Designing a minibinder against a Pseudomonas LytTR family protein

The target is a LytTR family transcriptional regulator DNA-binding domain-containing protein from Pseudomonas.

Target sequence: MELHRYSKNHRLKPEQVEASEFIIFWAEHKFVCGLDADGVEWLLVDGHTLKEILANTLGFVRIHRRMIVKVDAIDHLVARTPPGGSRETYCMVGERELQISRQCRSGVKAQYRLSVSTRRATTEKPA

Starting binder sequence: GILEILRNWDPEHEFYARAALMNGTFKNGGIGADRDAVVRNAAEDFADPFEVELSPADREALEAKLRELLPEVLEAMAQ

A model of the two together, with the target as the first chain:
Amino acid sequence: MELHRYSKNHRLKPEQVEASEFIIFWAEHKFVCGLDADGVEWLLVDGHTLKEILANTLGFVRIHRRMIVKVDAIDHLVARTPPGGSRETYCMVGERELQISRQCRSGVKAQYRLSVSTRRATTEKPA
Amino acid sequence: GILEILRNWDPEHEFYARAALMNGTFKNGGIGADRDAVVRNAAEDFADPFEVELSPADREALEAKLRELLPEVLEAMAQ
């Protein structure tokens, strides 16, 4: 899926990129933002929703209402139960700790397990 | 409000206005899109980051500013 990205420090022209260049998308106001693999944040200027991006881009999973994450960018999952609180589950993406909504937990866990099982095959390219 | 923003237009207002116009342009079929539709969409998208309400008068003022910017945005998108 081709997208157009625009930087807060950018010149006047949007940049065409593939959605796969990003590791996180989230909704902010009426806009969708993306974090690329280099840790740079961008505003998307296509008018697409998270739902549309998720439907047209492979390898992403919704972690809550306002955020989707590239499954292959999830390092691991963390669960914690704070004192007097309910169990909280997070996905770790780089140094980011991103909370997974209760509704999304089973889907994220399933996708993460599939990703881990295939990562070794994709980290070395045959000659 | 909108009138205060228009009187004190700064680079952040410009950034979101341009982004909103680009969104509206792509949503409405690209550079050849109906400019009235583009400007209407952009006004809604612009108001949200600045948490301003769009009375009919405020919307009209904002849309006039956005229409003023749109040719430059379309030209940049065409490059």

All structures and effects described here come from computation, not from experiment.

1. Problem: How do F15Y and M22I in binder helix 2, with D48A in helix 3, affect the starting design? Solution: They are predicted to improve binding. Y15 keeps the old phenylalanine's packing against target Y6, K8 and L43, loses S7, and uses its hydroxyl to hydrogen-bond to the Y6 backbone. I22 covers target Y6, P14 and V45, as methionine did. A48 gives up a hydrogen bond to the target's K30 backbone, but its own backbone bonds to H29. The tyrosine bond may help, though no replacement is tested alone. All three enter the parent sequence, the best design so far, on which each round builds.

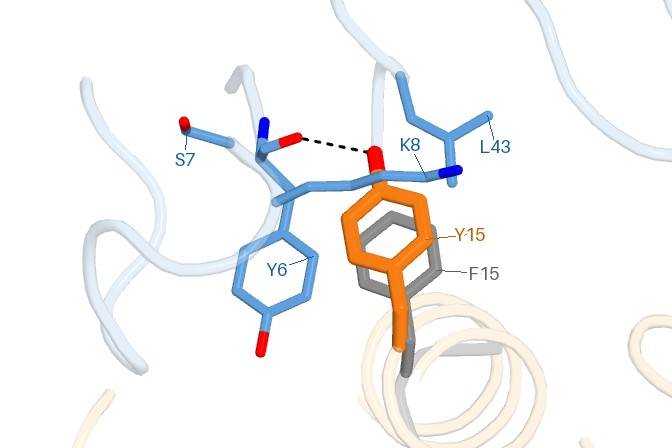
F15Y beside target Y6, S7, K8 and L43, with the old side chain gray, the new one orange and target residues blue. In every panel, a dashed line is a polar contact in that particular model; the text follows the consensus of the predictions, so the two can differ.

2. Problem: What follows from A19G in helix 2 and E51I in a binder loop? Solution: Predicted affinity decreases sharply, and no reliable complex emerges. In the parent, A19 rests against target Y6 and F31, and E51 against H29. Glycine removes a methyl group and tends to loosen helices, while isoleucine removes a charge. Either could matter. As after every loss, the parent sequence stays unchanged.

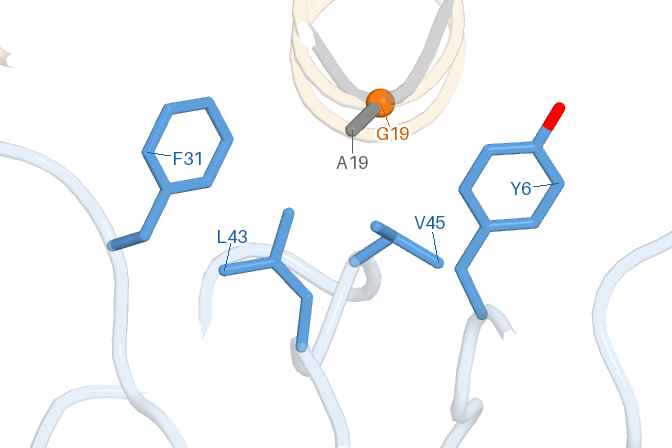
A19G, laid on the parent's pose, near target Y6, F31, L43 and V45.

3. Problem: How does the binder respond to A20K in helix 2 and A76G in helix 4? Solution: The pair is predicted to be very damaging, leaving the binding mode unresolved. Parent A20 only grazes target F31, and A76 touches target L12. Lysine might crowd the interface near the positively charged target K30, and glycine might weaken helix 4.

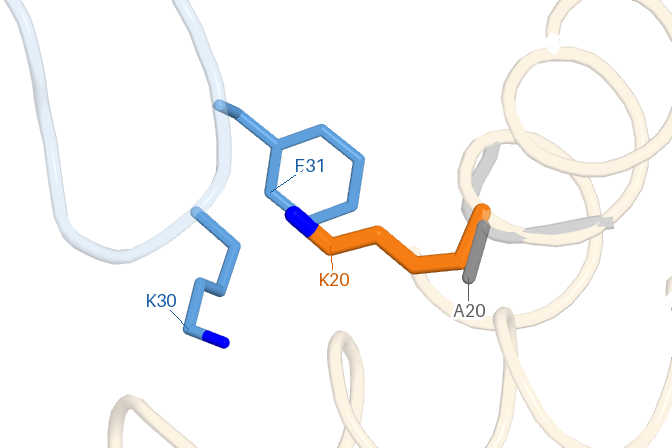
A20K, laid on the parent's pose, near target K30 and F31.

4. Problem: What about two threonines in helix 2, Y15T and A20T? Solution: They are predicted to impair binding severely, and the binder finds no dependable placement. Threonine is probably too short to reproduce Y15's hydrogen bond and its packing on target Y6, K8 and L43. Its branched side chain also suits helices poorly at either position.

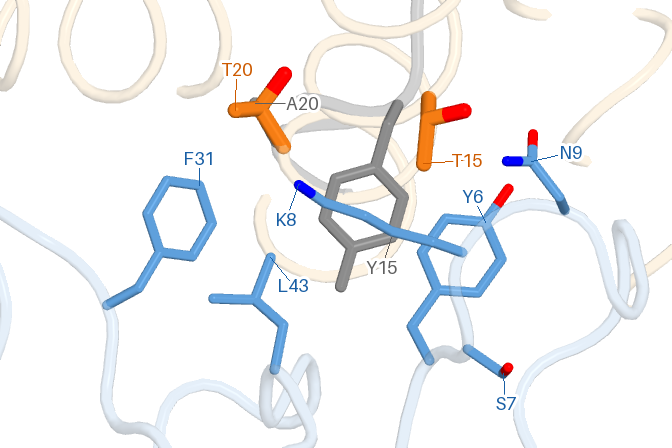
Y15T and A20T, laid on the parent's pose, near target Y6, K8, F31 and L43.

5. Problem: What do A19I and N23T, one turn apart in helix 2, do? Solution: Predicted affinity decreases greatly, with no trustworthy model of the complex. Isoleucine may be too bulky for A19's place against target Y6 and F31. Parent N23 lies on target F31 and V45 and hydrogen-bonds to the D46 and G47 backbone, which threonine may not reach.

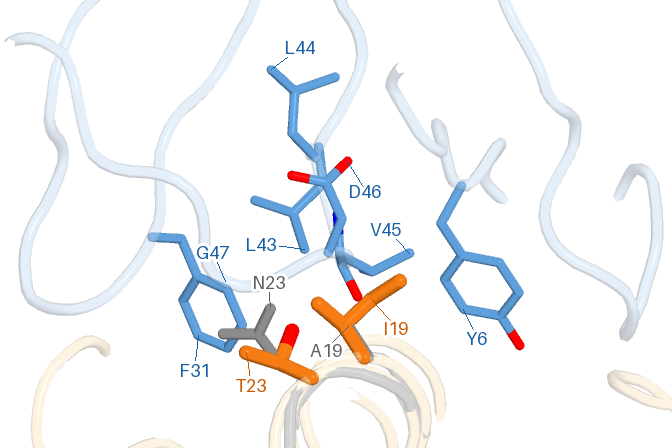
N23T and A19I, laid on the parent's pose, near target Y6, F31, V45, D46 and G47.

6. Problem: How do A20M and F26W in helix 2 fare? Solution: They are predicted to be strongly damaging. M20 now leans on target F31, but binder A19 and N23 lose that ring. W26 keeps target H4 and V45 while losing D46, and binder K27 leaves target G47. The larger side chains may displace the helix, at a cost that a new salt bridge from binder D45 to target K30 does not repay.

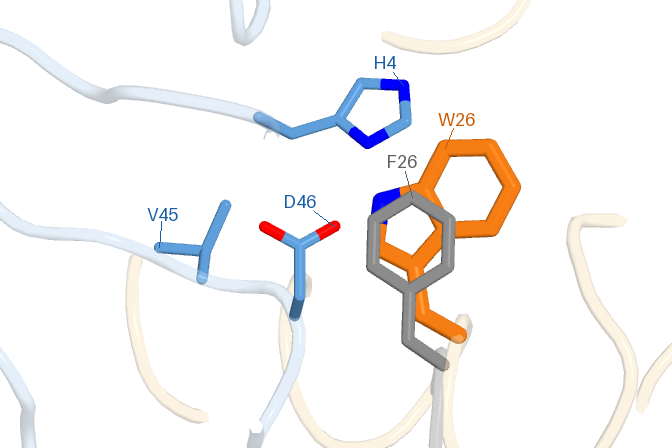
F26W beside target H4, V45 and D46.

7. Problem: What is the effect of A20I in helix 2 with A76D in helix 4? Solution: Predicted affinity decreases steeply. I20 gains packing on target F31, and position 76 switches from target L12 to K13. Salt bridges form from binder E12 and D45 to target K8 and K30, respectively. However, binder Y16 loses target L43, D45 loses F31, and N23 loses its bond to G47. Added charge pairs apparently cannot make up for a disturbed fit.

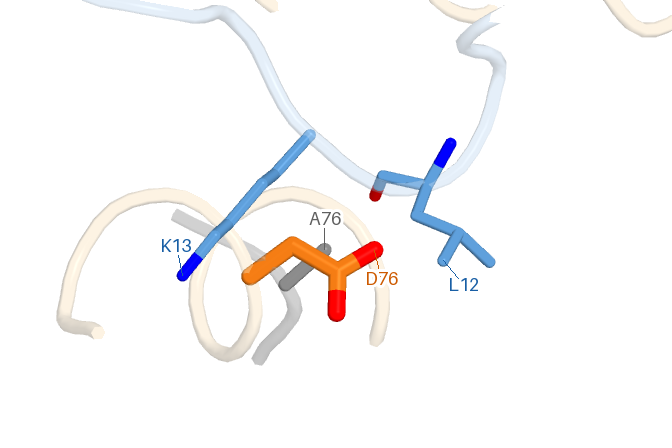
A76D beside target L12 and K13.

8. Problem: How does N23M in helix 2 combine with P49H in helix 3? Solution: The combination is predicted to impair binding heavily, and no convincing arrangement is found. Methionine cannot supply N23's side-chain hydrogen bonds and needs more room. Histidine puts a larger, polar ring where P49 meets target H29 and F31. Their separate costs are unknown.

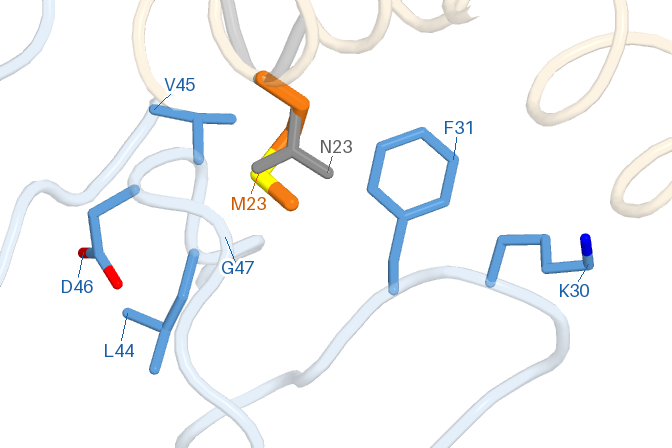
N23M, laid on the parent's pose, near target F31, V45, D46 and G47.

9. Problem: What happens with N23Q and F26M in helix 2? Solution: Predicted affinity decreases dramatically, and the complex becomes uncertain. Glutamine keeps the amide but extends it by a carbon, perhaps overshooting the target backbone at D46 and G47. Flexible methionine lacks the flat ring that F26 lays across target H4, V45 and D46.

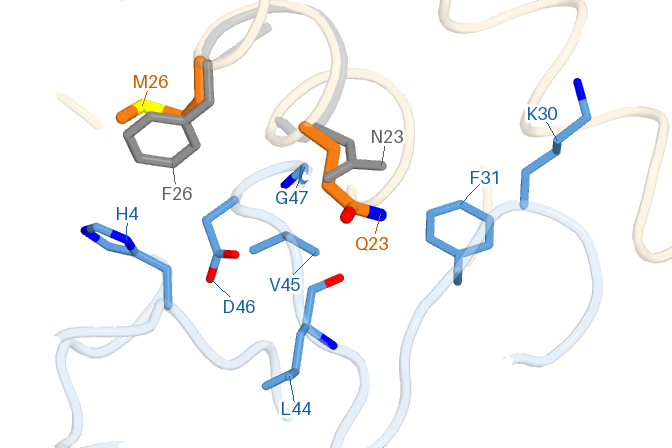
N23Q and F26M, laid on the parent's pose, near target H4, F31, V45 and D46.

10. Problem: What do E12T and F26V in helix 2, plus E72D in helix 4, produce? Solution: They are predicted to be highly damaging, with no settled binding position. Parent E12 and E72 merely brush target K8 and L12, respectively. Shrinking F26 is the most obvious threat to packing, but the other replacements may contribute.

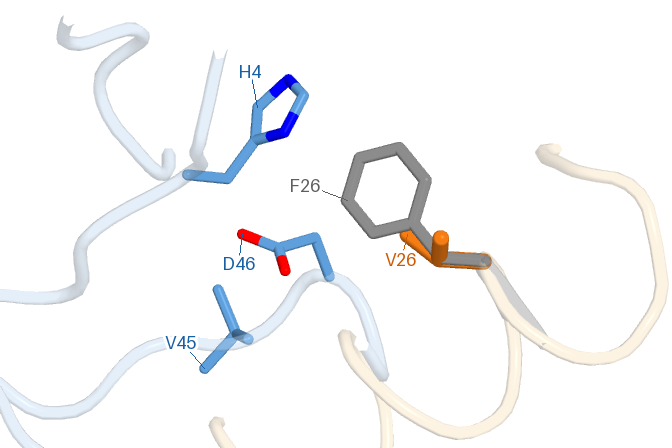
F26V, laid on the parent's pose, near target H4, V45 and D46.

11. Problem: How do F26L in helix 2 and A48G in helix 3 compare with the parent sequence? Solution: They are predicted to impair binding substantially. L26 retains target V45 but loses H4 and D46. G48 keeps the backbone bond to target H29 but no longer packs against H29 or K30. Binder N23 and K27 also lose target F31 and G47, respectively. Both smaller residues seem to leave useful surface uncovered.

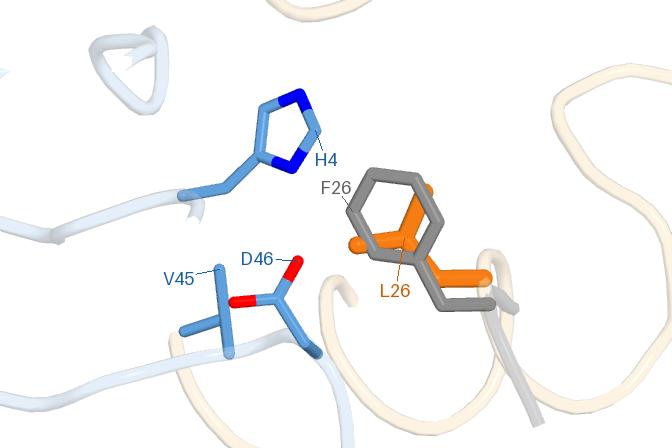
F26L beside target H4, V45 and D46.

12. Problem: What does E12Q in helix 2 do alone? Solution: Predicted affinity decreases sharply, and the binder cannot be placed with confidence. E12 has only a glancing contact with target K8, so the contacts do not explain this. Glutamine is similar in size but neutral, which suggests that the negative charge may help near this lysine- and arginine-bearing target loop.

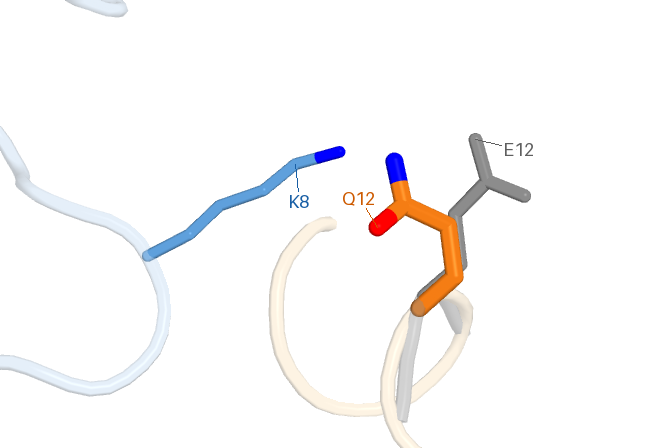
E12Q, laid on the parent's pose, near target K8.

13. Problem: What results from I22P in helix 2 and E51D in the loop after helix 3? Solution: The pair is predicted to be severely damaging, yielding no credible complex. Proline lacks the backbone hydrogen a helix needs and may distort the segment facing target Y6, P14 and V45. Aspartate may also fall short of target H29.

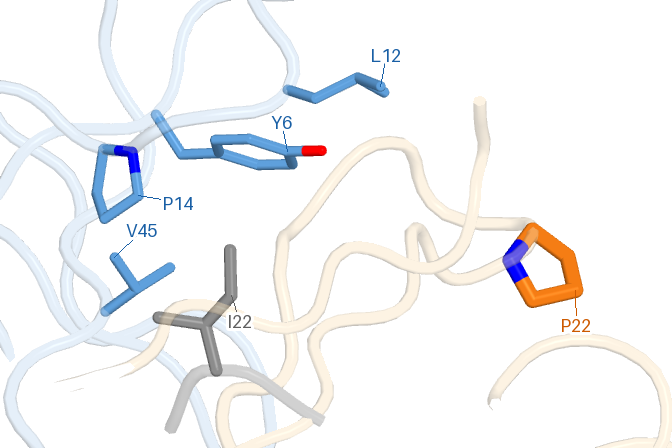
I22P, laid on the parent's pose, near target Y6, P14 and V45.

14. Problem: How do N23S in helix 2 and P49V in helix 3 perform? Solution: Predicted affinity increases. S23 loses asparagine's hydrogen bonds and only skims target F31, V45, D46 and G47. V49 keeps target F31 but leaves H29. Elsewhere, binder E14 and R18 reach target H10, and binder E72 forms a salt bridge with target R11, while binder Y16, A48 and A76 each lose a contact. The binder may be settling differently, and N23's bonds evidently are dispensable in this setting. Both replacements join the parent sequence.

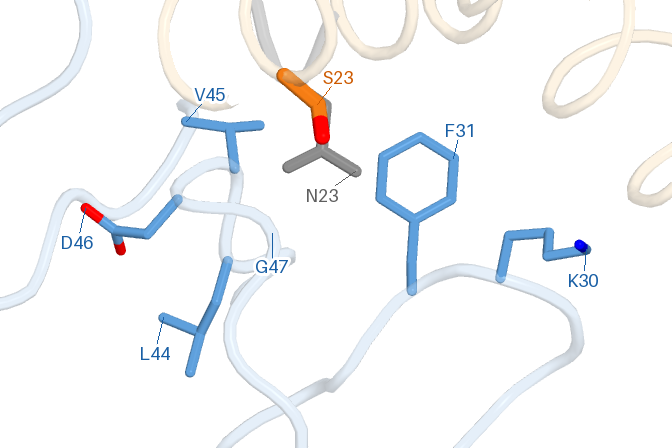
N23S beside target F31, V45, D46 and G47.

15. Problem: What do the neighboring helix 3 replacements A48D and V49Q bring? Solution: They are predicted to be advantageous. D48, the starting residue, keeps alanine's backbone bond to target H29 and its packing on K30, whose positive charge may favor aspartate. Q49 contacts target H29 instead of F31, and binder Y16 regains F31. Neither can be credited alone, and both are carried forward.

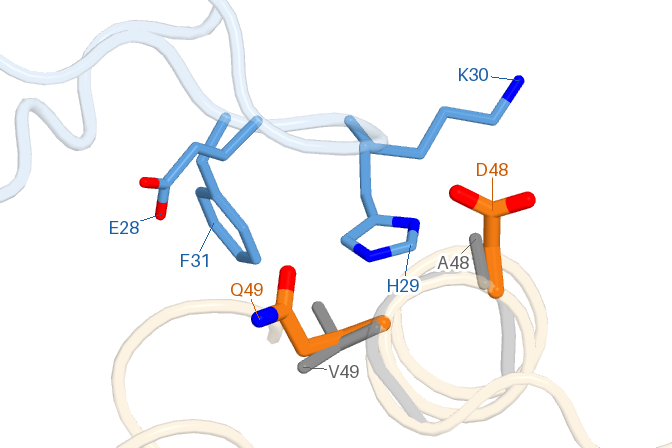
A48D and V49Q beside target H29, K30 and F31.

16. Problem: What is the outcome of P11A and F26V in helix 2? Solution: They are predicted to impair binding greatly. Position 11 makes no lasting target contact with either residue. V26 loses target H4 and scarcely reaches V45 and D46. The missing ring is the likelier cause, although an effect of P11A on the helix cannot be excluded.

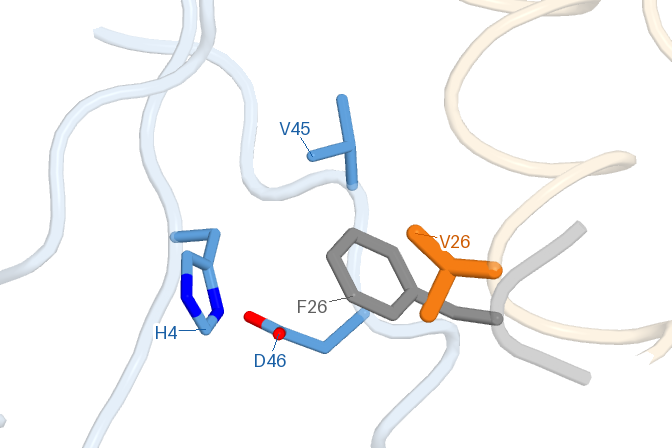
F26V beside target H4, V45 and D46.

17. Problem: What does Q49L in helix 3 do by itself? Solution: It is predicted to improve binding. Leucine lies against target H29, as glutamine did. Binder D48 now adds packing and another hydrogen bond to H29, and binder D45 gains target F31 as Y16 loses it. A nonpolar side chain of this length may seat helix 3 better against the histidine. L49 enters the parent sequence.

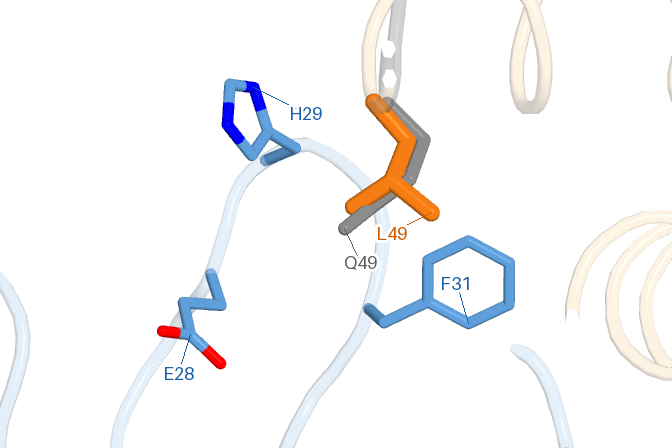
Q49L beside target E28, H29 and F31.

18. Problem: How do A20E in helix 2 and L49W in helix 3 fare? Solution: Predicted affinity decreases steeply, and no reliable pose remains. Glutamate brings bulk and charge next to target F31, while tryptophan may be too large for leucine's place against target H29. Either could disrupt the fit.

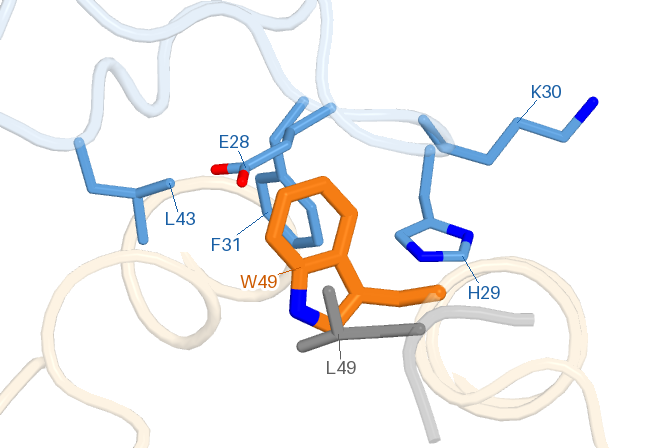
L49W, laid on the parent's pose, near target H29, K30 and F31.

19. Problem: What follows from I22L in helix 2 and L49V in helix 3? Solution: They are predicted to be very damaging. L22 touches the same target residues as isoleucine: Y6, P14 and V45. V49 shifts from target H29 to F31, and binder D48 loses its added bond to H29. Valine accompanied a gain in round 14, but here it replaces leucine in a different parent. The weaker hold on H29 or the changed shape at 22 may contribute, though the contacts hardly explain so large a loss.

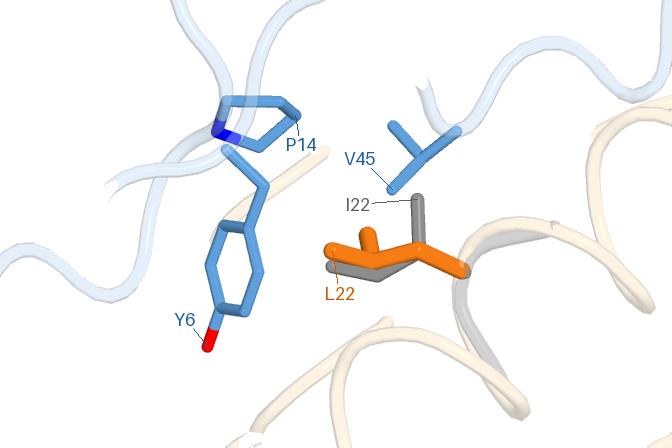
I22L beside target Y6, P14 and V45.

The best design is the one from round 17. It carries F15Y, M22I, N23S and P49L, with D48 restored. It has a confidently modelled interface and is predicted to bind far better than the start.

Final binder sequence: GILEILRNWDPEHEYYARAALISGTFKNGGIGADRDAVVRNAAEDFADLFEVELSPADREALEAKLRELLPEVLEAMAQ

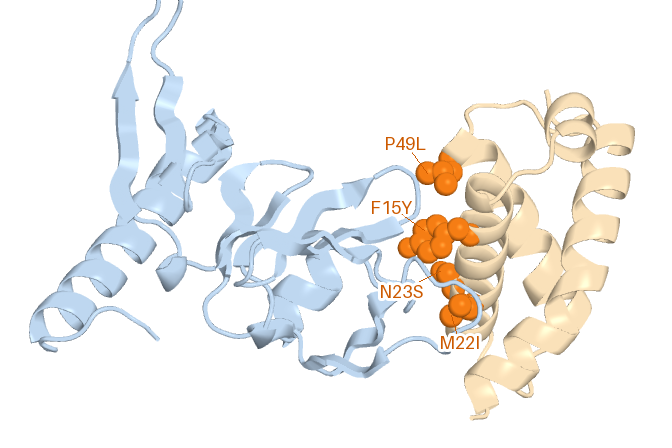
The final complex, with the target pale blue, the binder pale orange and side chains that differ from the start as orange spheres.

The predictions favor a binder whose helix 2 fits closely over target Y6, F31, L43 and V45. That means tyrosine at 15 to pack and bond to the Y6 backbone, alanine at 19 and 20, isoleucine at 22, serine at 23, and phenylalanine at 26 to span target H4, V45 and D46. In helix 3, they favor aspartate at 48 and leucine at 49 against the target's H29 and K30 loop. At the edges, they favor keeping binder E12 near target K8, E51 against H29, and E72 paired with R11.

The predictions argue against neutralizing E12, enlarging position 20, exchanging F26 for either smaller or larger residues, placing large rings at 49, and putting glycine or proline within the contacting helices. Only E12Q and Q49L are tested alone, so the other preferences are inferred from replacements made together.